Mutating a nanobody against a plasmid maintenance system killer protein

The target is a bacterial plasmid maintenance system killer protein, or possibly one domain of it. The site spans its N-terminal strand of loop residues and the helices nearby, and the binder is a 121-residue nanobody.

Target sequence: MIRTIKHTGLKRLFERDETKGLPADKIKRIKAILFALETATSPEQLNLFPGARVHPLKGDLKGYWSASVSGNWRIIFRYDEGDVYDVDLVDYH

Starting nanobody: EVQLVESGGGVVQPGGSLRLSCAASGFTSNNYFMYWYRQAAGIERELIASIFYYGYTRYVDSVKGRFTISRDNSENTMYLQMNSLRAEDTGLYYCAARDVVFLSPNTRVYWGQGTLVTVSS

A model of the two together, with the target as the first chain:
Amino acid sequence: MIRTIKHTGLKRLFERDETKGLPADKIKRIKAILFALETATSPEQLNLFPGARVHPLKGDLKGYWSASVSGNWRIIFRYDEGDVYDVDLVDYH
Amino acid sequence: EVQLVESGGGVVQPGGSLRLSCAASGFTSNNYFMYWYRQAAGIERELIASIFYYGYTRYVDSVKGRFTISRDNSENTMYLQMNSLRAEDTGLYYCAARDVVFLSPNTRVYWGQGTLVTVSS
Repeated sequence: MIRTIKHTGLKRLFERDETKGLPADKIKRIKAILFALETATSPEQLNLFPGARVHPLKGDLKGYWSASVSGNWRIIFRYDEGDVYDVDLVDYH
Repeated sequence: EVQLVESGGGVVQPGGSLRLSCAASGFTSNNYFMYWYRQAAGIERELIASIFYYGYTRYVDSVKGRFTISRDNSENTMYLQMNSLRAEDTGLYYCAARDVVFLSPNTRVYWGQGTLVTVSS
């Protein structure tokens, strides 16, 4: 289950279905990823989304995973025994 | 206080159908997530289907195409339509829900008492 969300826009979307602060053309996929995370038993389950390229992160983000939303946009998160923490949306330009 | 009450369990032959209901009360908004779990004897509860207040649904592979989860927010009731039932579907079926408004690490999951489904010839 998702326990914490860092990104304010993702938090509004998850808690109240509000889209402020999110890329409008990505909302459908962002919602789908968040709901998959809520019930996921592993981070790799997000690879059901085309082009997600789910993989663990290294260095300063060790313990985090990355899933591509589209282009430069990624959802990153920490996973621990069925629970998901520190969900964030990052834009790599 | 939040309460979840399941109903609709019973005895059915293989290939038969049942419809489970879960009536929710005590939530302050529709912003809660709902789930069906089942538990066979001697096995841990397994998530089988989920429905979010957005209307998004997810199923485990073993029930895909046979079970349909739905939700009526005006009645605060979730349903599980179970078709093409098999002996391995026998077990206690629990509804669960959690409020996601003001999400925190300790947000409580609420459980019903369970309803028994028996699939036997």

On the target, the site includes M1 through I5, a helix carrying F14, E15 and R16 that runs into a loop at D17, and a helical face presenting K31, F35, E38 and T39. Numbering is sequential along each chain, with no antibody scheme applied. All structures and binding effects here are computed rather than measured, so they may be mistaken. Each step mutates the parent sequence, meaning the best design so far.

1. R98->F changes a CDR3 arginine that rests against target M1, hydrogen bonds to the I2 backbone and forms a salt bridge with E38, close to the like charge of R3. According to the prediction, this variant binds far worse than the parent sequence, and it is dropped. It has no reliable docked structure. A phenyl ring can supply neither the hydrogen bond nor the salt bridge, which is the likely problem.

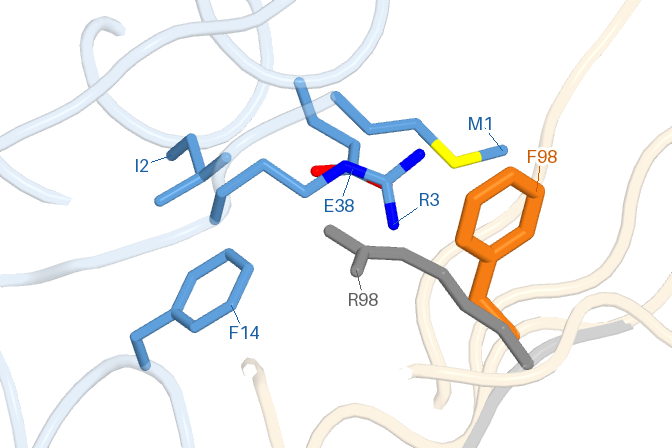
R98->F laid onto the parent's pose near target M1, I2, R3 and E38, with the old side chain gray, the new one orange and target residues blue. The close-ups each come from a single predicted structure, whose polar contacts are dashed; only those that persist from model to model count as bonds in the text.

2. F33->R replaces a CDR1 ring lying against target F14 and E38. What happens to predicted binding is that it falls sharply, so the parent stays. No convincing placement emerges. My reading is that this spot needs nonpolar packing, and that a nearby glutamate isn't enough to pay for burying a charge.

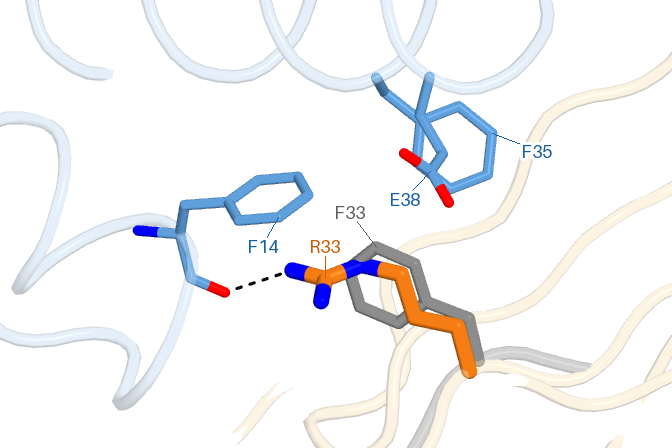
F33->R beside target F14, F35 and E38.

3. R58->Q/L103->E/V109->R spans CDR2 and CDR3. Binder R58 lies on target F35 and A36 and hydrogen bonds to T39; binder L103 nestles among target I2, R3, I5, F14 and E15; binder V109 touches target M1. The variant is about the same as the parent in modelled binding and isn't kept. Q58 retains only target F35 and E103 just grazes target K11, but R109 adds a salt bridge to target E38, and binder F102 picks up target I5 and K11. Gains may be offsetting losses.

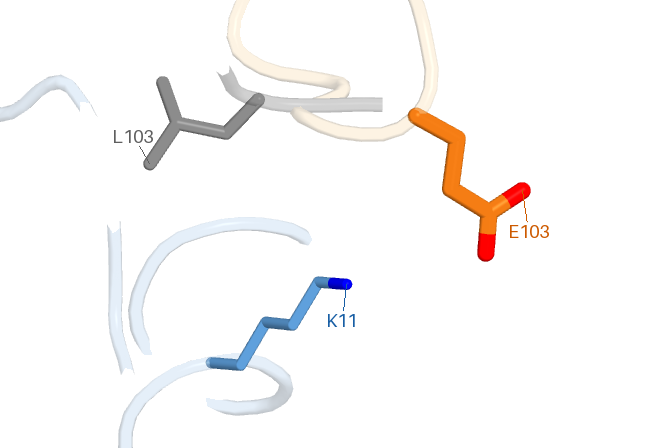
L103->E near target K11, with the old binder laid onto the new pose.

4. N31->E alters a CDR1 asparagine that hydrogen bonds to the backbone of target E15. If I had to sum up the prediction in a word, it'd be neutral, and the parent stays. E31 finds no lasting contact, and binder Y53 loses its bonds to the target backbone at R16 and D17, while binder Y56 gains target K31. The lost bonds seem to be worth little.

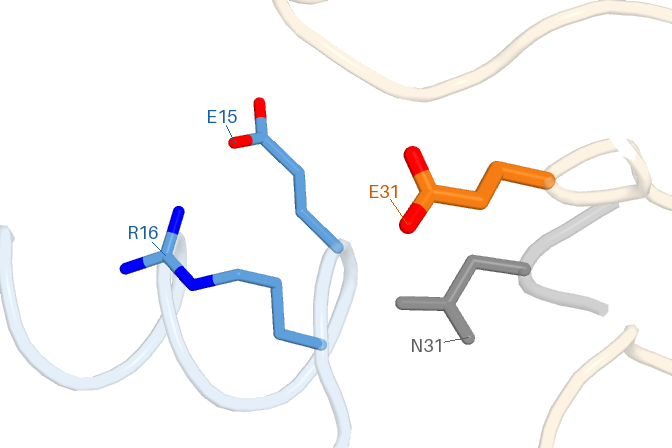
N31->E beside target E15 and R16.

5. Y53->H swaps a CDR2 tyrosine that hydrogen bonds to the target backbone from F14 through D17. According to the prediction, this variant binds better, and it becomes the parent sequence. H53 keeps the bonds to target F14 and E15 and settles against E15 and D17, while binder F33 gains target F35. The smaller ring probably fits the end of this helix more snugly while still offering a hydrogen bond donor to its exposed backbone.

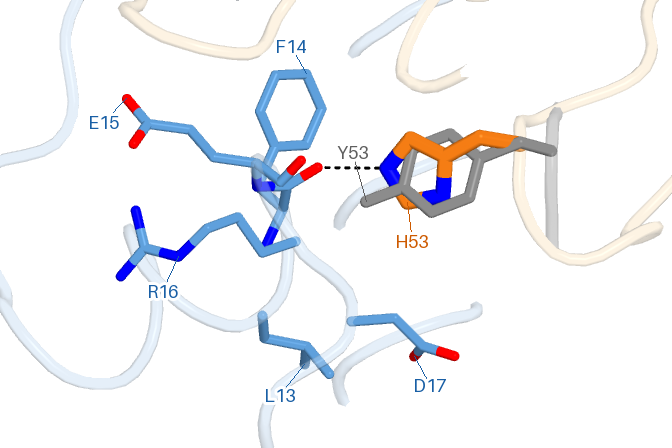
Y53->H against target L13 through D17.

6. H53->D/R98->S replaces that histidine, bonded to target F14 and E15, and the arginine that engages target M1, I2 and E38. Computed binding goes down steeply, and neither mutation is carried forward. There is no dependable complex to inspect. Aspartate is a poor partner for backbone carbonyls, and serine is short and uncharged, so either could be responsible.

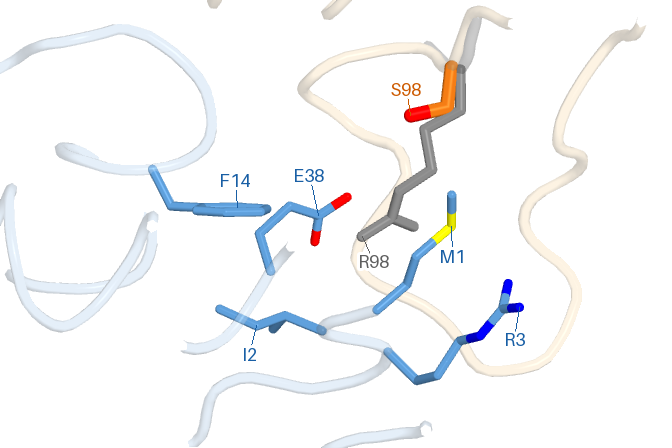
R98->S laid onto the parent's pose near target M1, I2, R3 and E38.

7. Y35->Q/S50->D/V101->L touches every CDR. Binder Y35 leans on target M1 and hydrogen bonds to E38, whereas binder S50 only brushes target T39, and binder V101 skims target E15 and R16. This variant is predicted to be a much weaker binder than the parent and is discarded. It doesn't dock convincingly. Losing the tyrosine and adding an acid in the neighborhood of target E38 are both plausible causes.

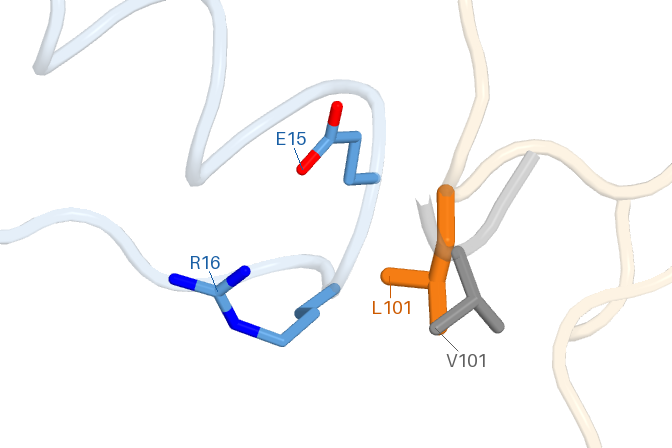
V101->L laid onto the parent's pose beside target E15 and R16.

8. Y35->S changes only the CDR1 tyrosine that meets target M1 and E38. In a word, the predicted result is worse, by a wide margin, so the parent stays. Again no trustworthy pose results. Removing this tyrosine is costly by itself, probably because the ring both packs and holds its hydroxyl out at a distance serine can't reach.

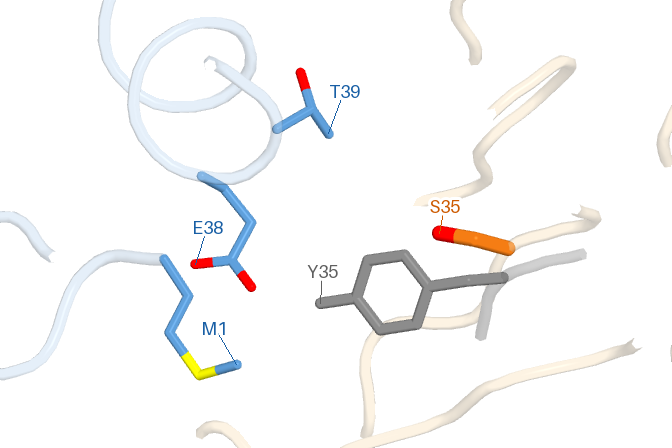
Y35->S near target M1, E38 and T39.

9. S50->G/F52->N changes the CDR2 serine at the edge of target T39 and a phenylalanine pressed against target F35 and E38. According to the prediction, the variant binds worse than the parent and is set aside. N52 still meets target F35, G50 hardly does, and binder H53 loses its bond to target F14. Reduced packing or a loop loosened by glycine could explain it.

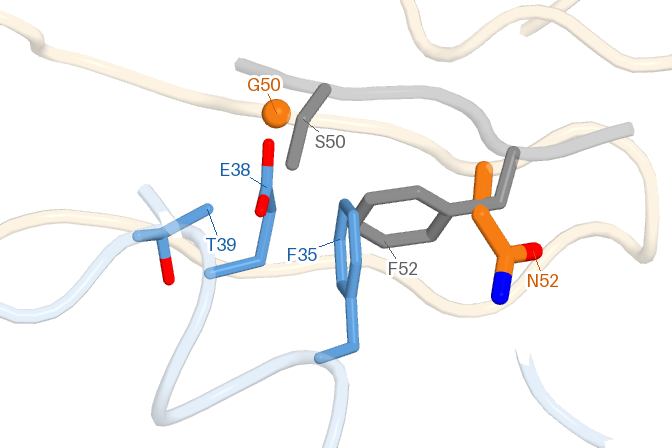
S50->G/F52->N beside target F35, E38 and T39.

10. V100->L/T107->S changes a CDR3 valine touching target F14 and a threonine whose backbone bonds to target R3. What happens to expected binding is that it stays put, as does the parent. L100 only skims target F14 and E15. S107 keeps the bond to target R3, which makes sense for an interaction that doesn't use the side chain.

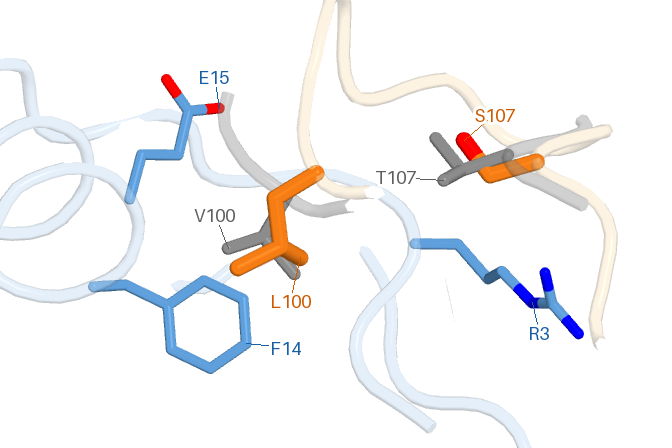
V100->L/T107->S near target R3, F14 and E15.

11. R98->F comes up again, now with binder H53 present and the arginine still engaging target M1, I2 and E38. The variant is a far weaker binder than the parent in the model and is dropped. As in step 1, it has no credible placement, suggesting that the histidine can't make up for the polar contacts lost here.

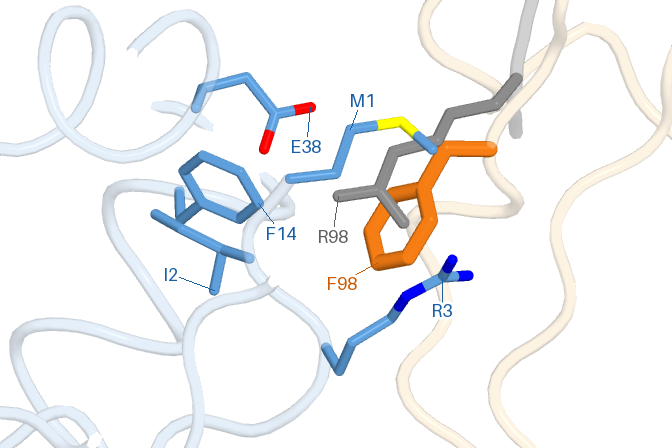
R98->F among target M1, I2, R3, F14 and E38.

12. Y54->F/R98->K changes a CDR2 tyrosine lying on target D17, K31 and F35, plus the arginine bridging target I2 and E38. My one-word summary of the prediction is better, and this becomes the parent sequence. F54 rests on target D17. K98 preserves the packing, hydrogen bond and salt bridge without sitting close to target R3, and binder P105 gains a backbone bond to that residue. Less charge repulsion might help, but the step doesn't separate the two mutations.

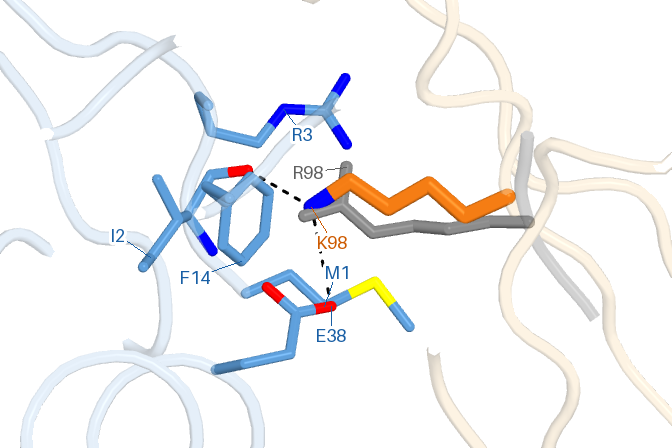
R98->K among target M1, I2, R3, F14 and E38.

13. F52->S/K98->R/F102->H replaces the CDR2 ring on target F35 and E38, the lysine paired with target E38, and a CDR3 ring that hardly reaches target E15. According to the prediction, this variant binds better, so all three mutations go into the parent. Binder S52 and S50 both contact target F35, binder F54 gains target K31, and H102 remains peripheral. R98 keeps the salt bridge and is again near target R3, so that repulsion appears tolerable. A smaller residue at 52 may let CDR2 settle closer, though no single mutation can take the credit.

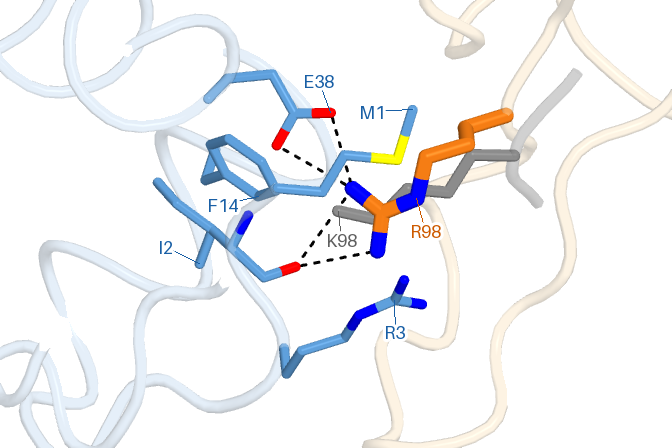
K98->R among target M1, I2, R3, F14 and E38.

14. R58->Y replaces the CDR2 arginine that runs along target F35 and A36 and hydrogen bonds to T39. Predicted binding goes down, and the parent stays. Y58 touches target A36 and T39 but gives up F35 and the hydrogen bond, and binder H53 loses its bond to target F14. A rigid ring probably follows this helix less well than a flexible chain with a polar tip.

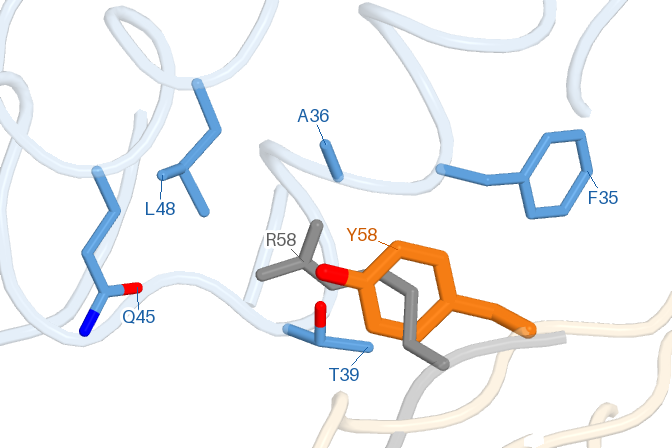
R58->Y near target F35, A36, T39, Q45 and L48.

15. F54->V changes the CDR2 ring spanning target D17, K31 and F35. This variant is modelled as a much weaker binder than the parent and isn't kept. V54 reaches only target D17, and neighboring H53 loses its hold on target F14, R16 and D17. The aromatic ring likely both fills this space and braces the histidine.

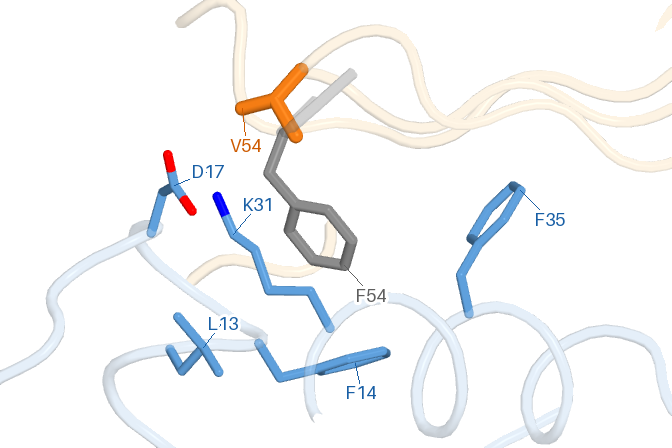
F54->V near target F14, D17, K31 and F35.

16. F33->I/Y56->R/R58->T acts along the target's F35 helix. Binder F33 touches target F14, F35 and E38; binder Y56 covers target K31, A32 and F35 and bonds to the K28 backbone; binder R58 reaches target F35, A36 and T39. The word for this prediction is worse, and greatly so, leaving the parent unchanged. I33 keeps its partners, but R56 loses target K28 and K31, T58 retains only target F35, and binder H53 loses its bond to target E15. Thinner coverage of the helix is a likely contributor.

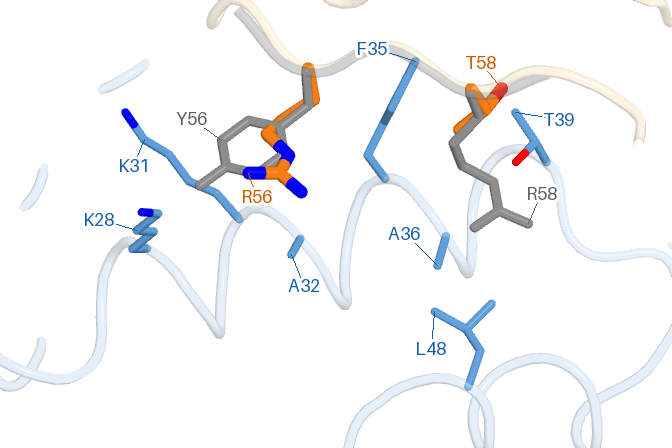
Y56->R/R58->T along target K28, K31, A32, F35, A36 and T39.

17. R58->Y/V101->L/L103->V changes the arginine bonded to target T39, a valine brushing target E15 and R16, and the leucine tucked among target R3, I5, F14 and E15. According to the prediction, the variant binds far worse than the parent, and it is dropped. Y58 again lacks the hydrogen bond, L101 gains packing against target R16, and V103 loses target I5 and a backbone bond to K11. The fall exceeds that of R58->Y alone, so the CDR3 pair probably adds a cost.

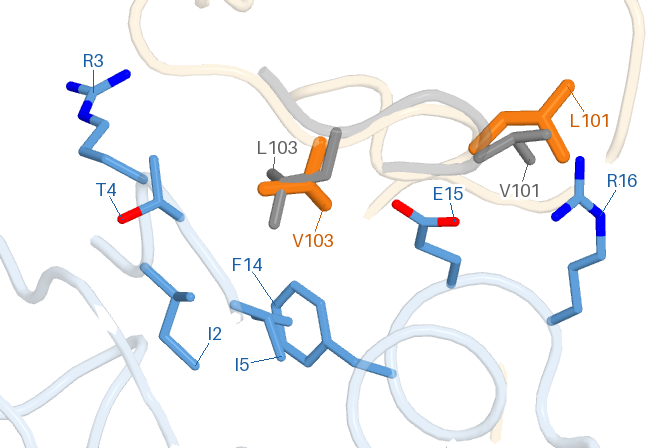
V101->L/L103->V near target R3, I5, F14, E15 and R16.

18. Y35->R/H102->K replaces the tyrosine on target M1 and E38 and the histidine at the fringe of target E15. What happens to computed binding is that it drops heavily, so the parent stays. R35 forms a salt bridge with target E38 but leaves M1, and K102 remains marginal. Binder L47 also loses target T39, and binder H53 its bond to target E15. A new charge pair apparently doesn't replace the tyrosine's fit, in line with step 8.

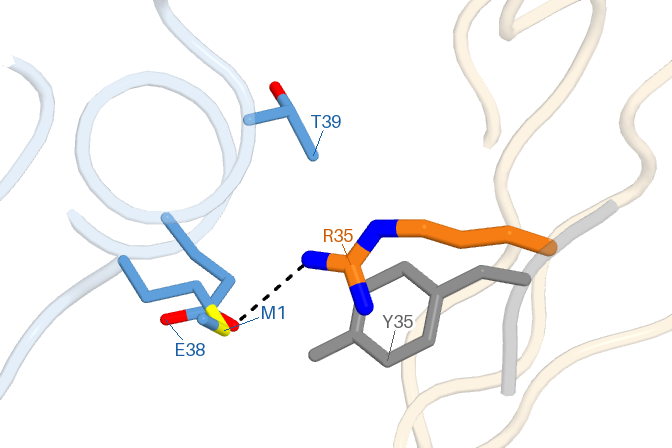
Y35->R near target M1, E38 and T39.

The best design overall comes from step 13 and is predicted to bind far better than the start, with a confidently modelled interface. Its net mutations are F52->S/Y53->H/Y54->F/F102->H.

Final nanobody: EVQLVESGGGVVQPGGSLRLSCAASGFTSNNYFMYWYRQAAGIERELIASISHFGYTRYVDSVKGRFTISRDNSENTMYLQMNSLRAEDTGLYYCAARDVVHLSPNTRVYWGQGTLVTVSS

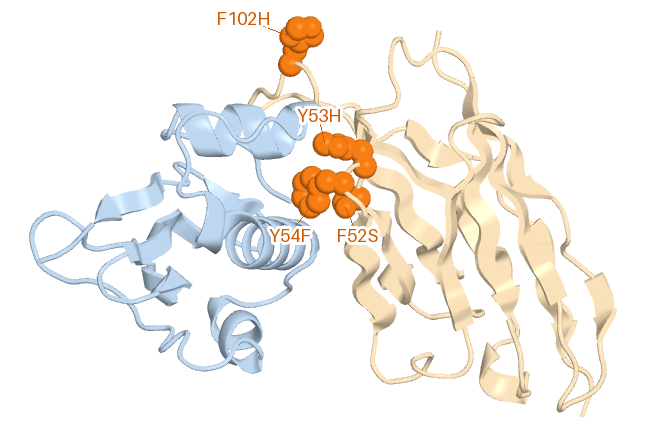
The final complex, with the target pale blue, the binder pale orange and side chains that differ from the start shown as orange spheres.

So what does this target want? Around target M1, F14 and E38, the predictions favor a binder with phenylalanine at 33, tyrosine at 35 and a long positive side chain, arginine or lysine, at 98. In CDR2 they favor histidine at 53, the only improvement isolated by a single mutation, with an aromatic ring beside it at 54. The histidine's bonds to the backbone of target F14 and E15 are worth watching, since the weaker variants that still dock each lose one. Along the target's F35 helix, the favored binder has serines at 50 and 52, tyrosine at 56 and arginine at 58, although only the last is tested alone.

Binder positions 31, 100, 102 and 107 look more forgiving. Binder L103 packs extensively, but its replacement is tolerated in one combination where new contacts form. The predictions argue against removing the charge at 98, putting arginine at 33, replacing the tyrosine at 35, shrinking 54 to valine or placing tyrosine at 58.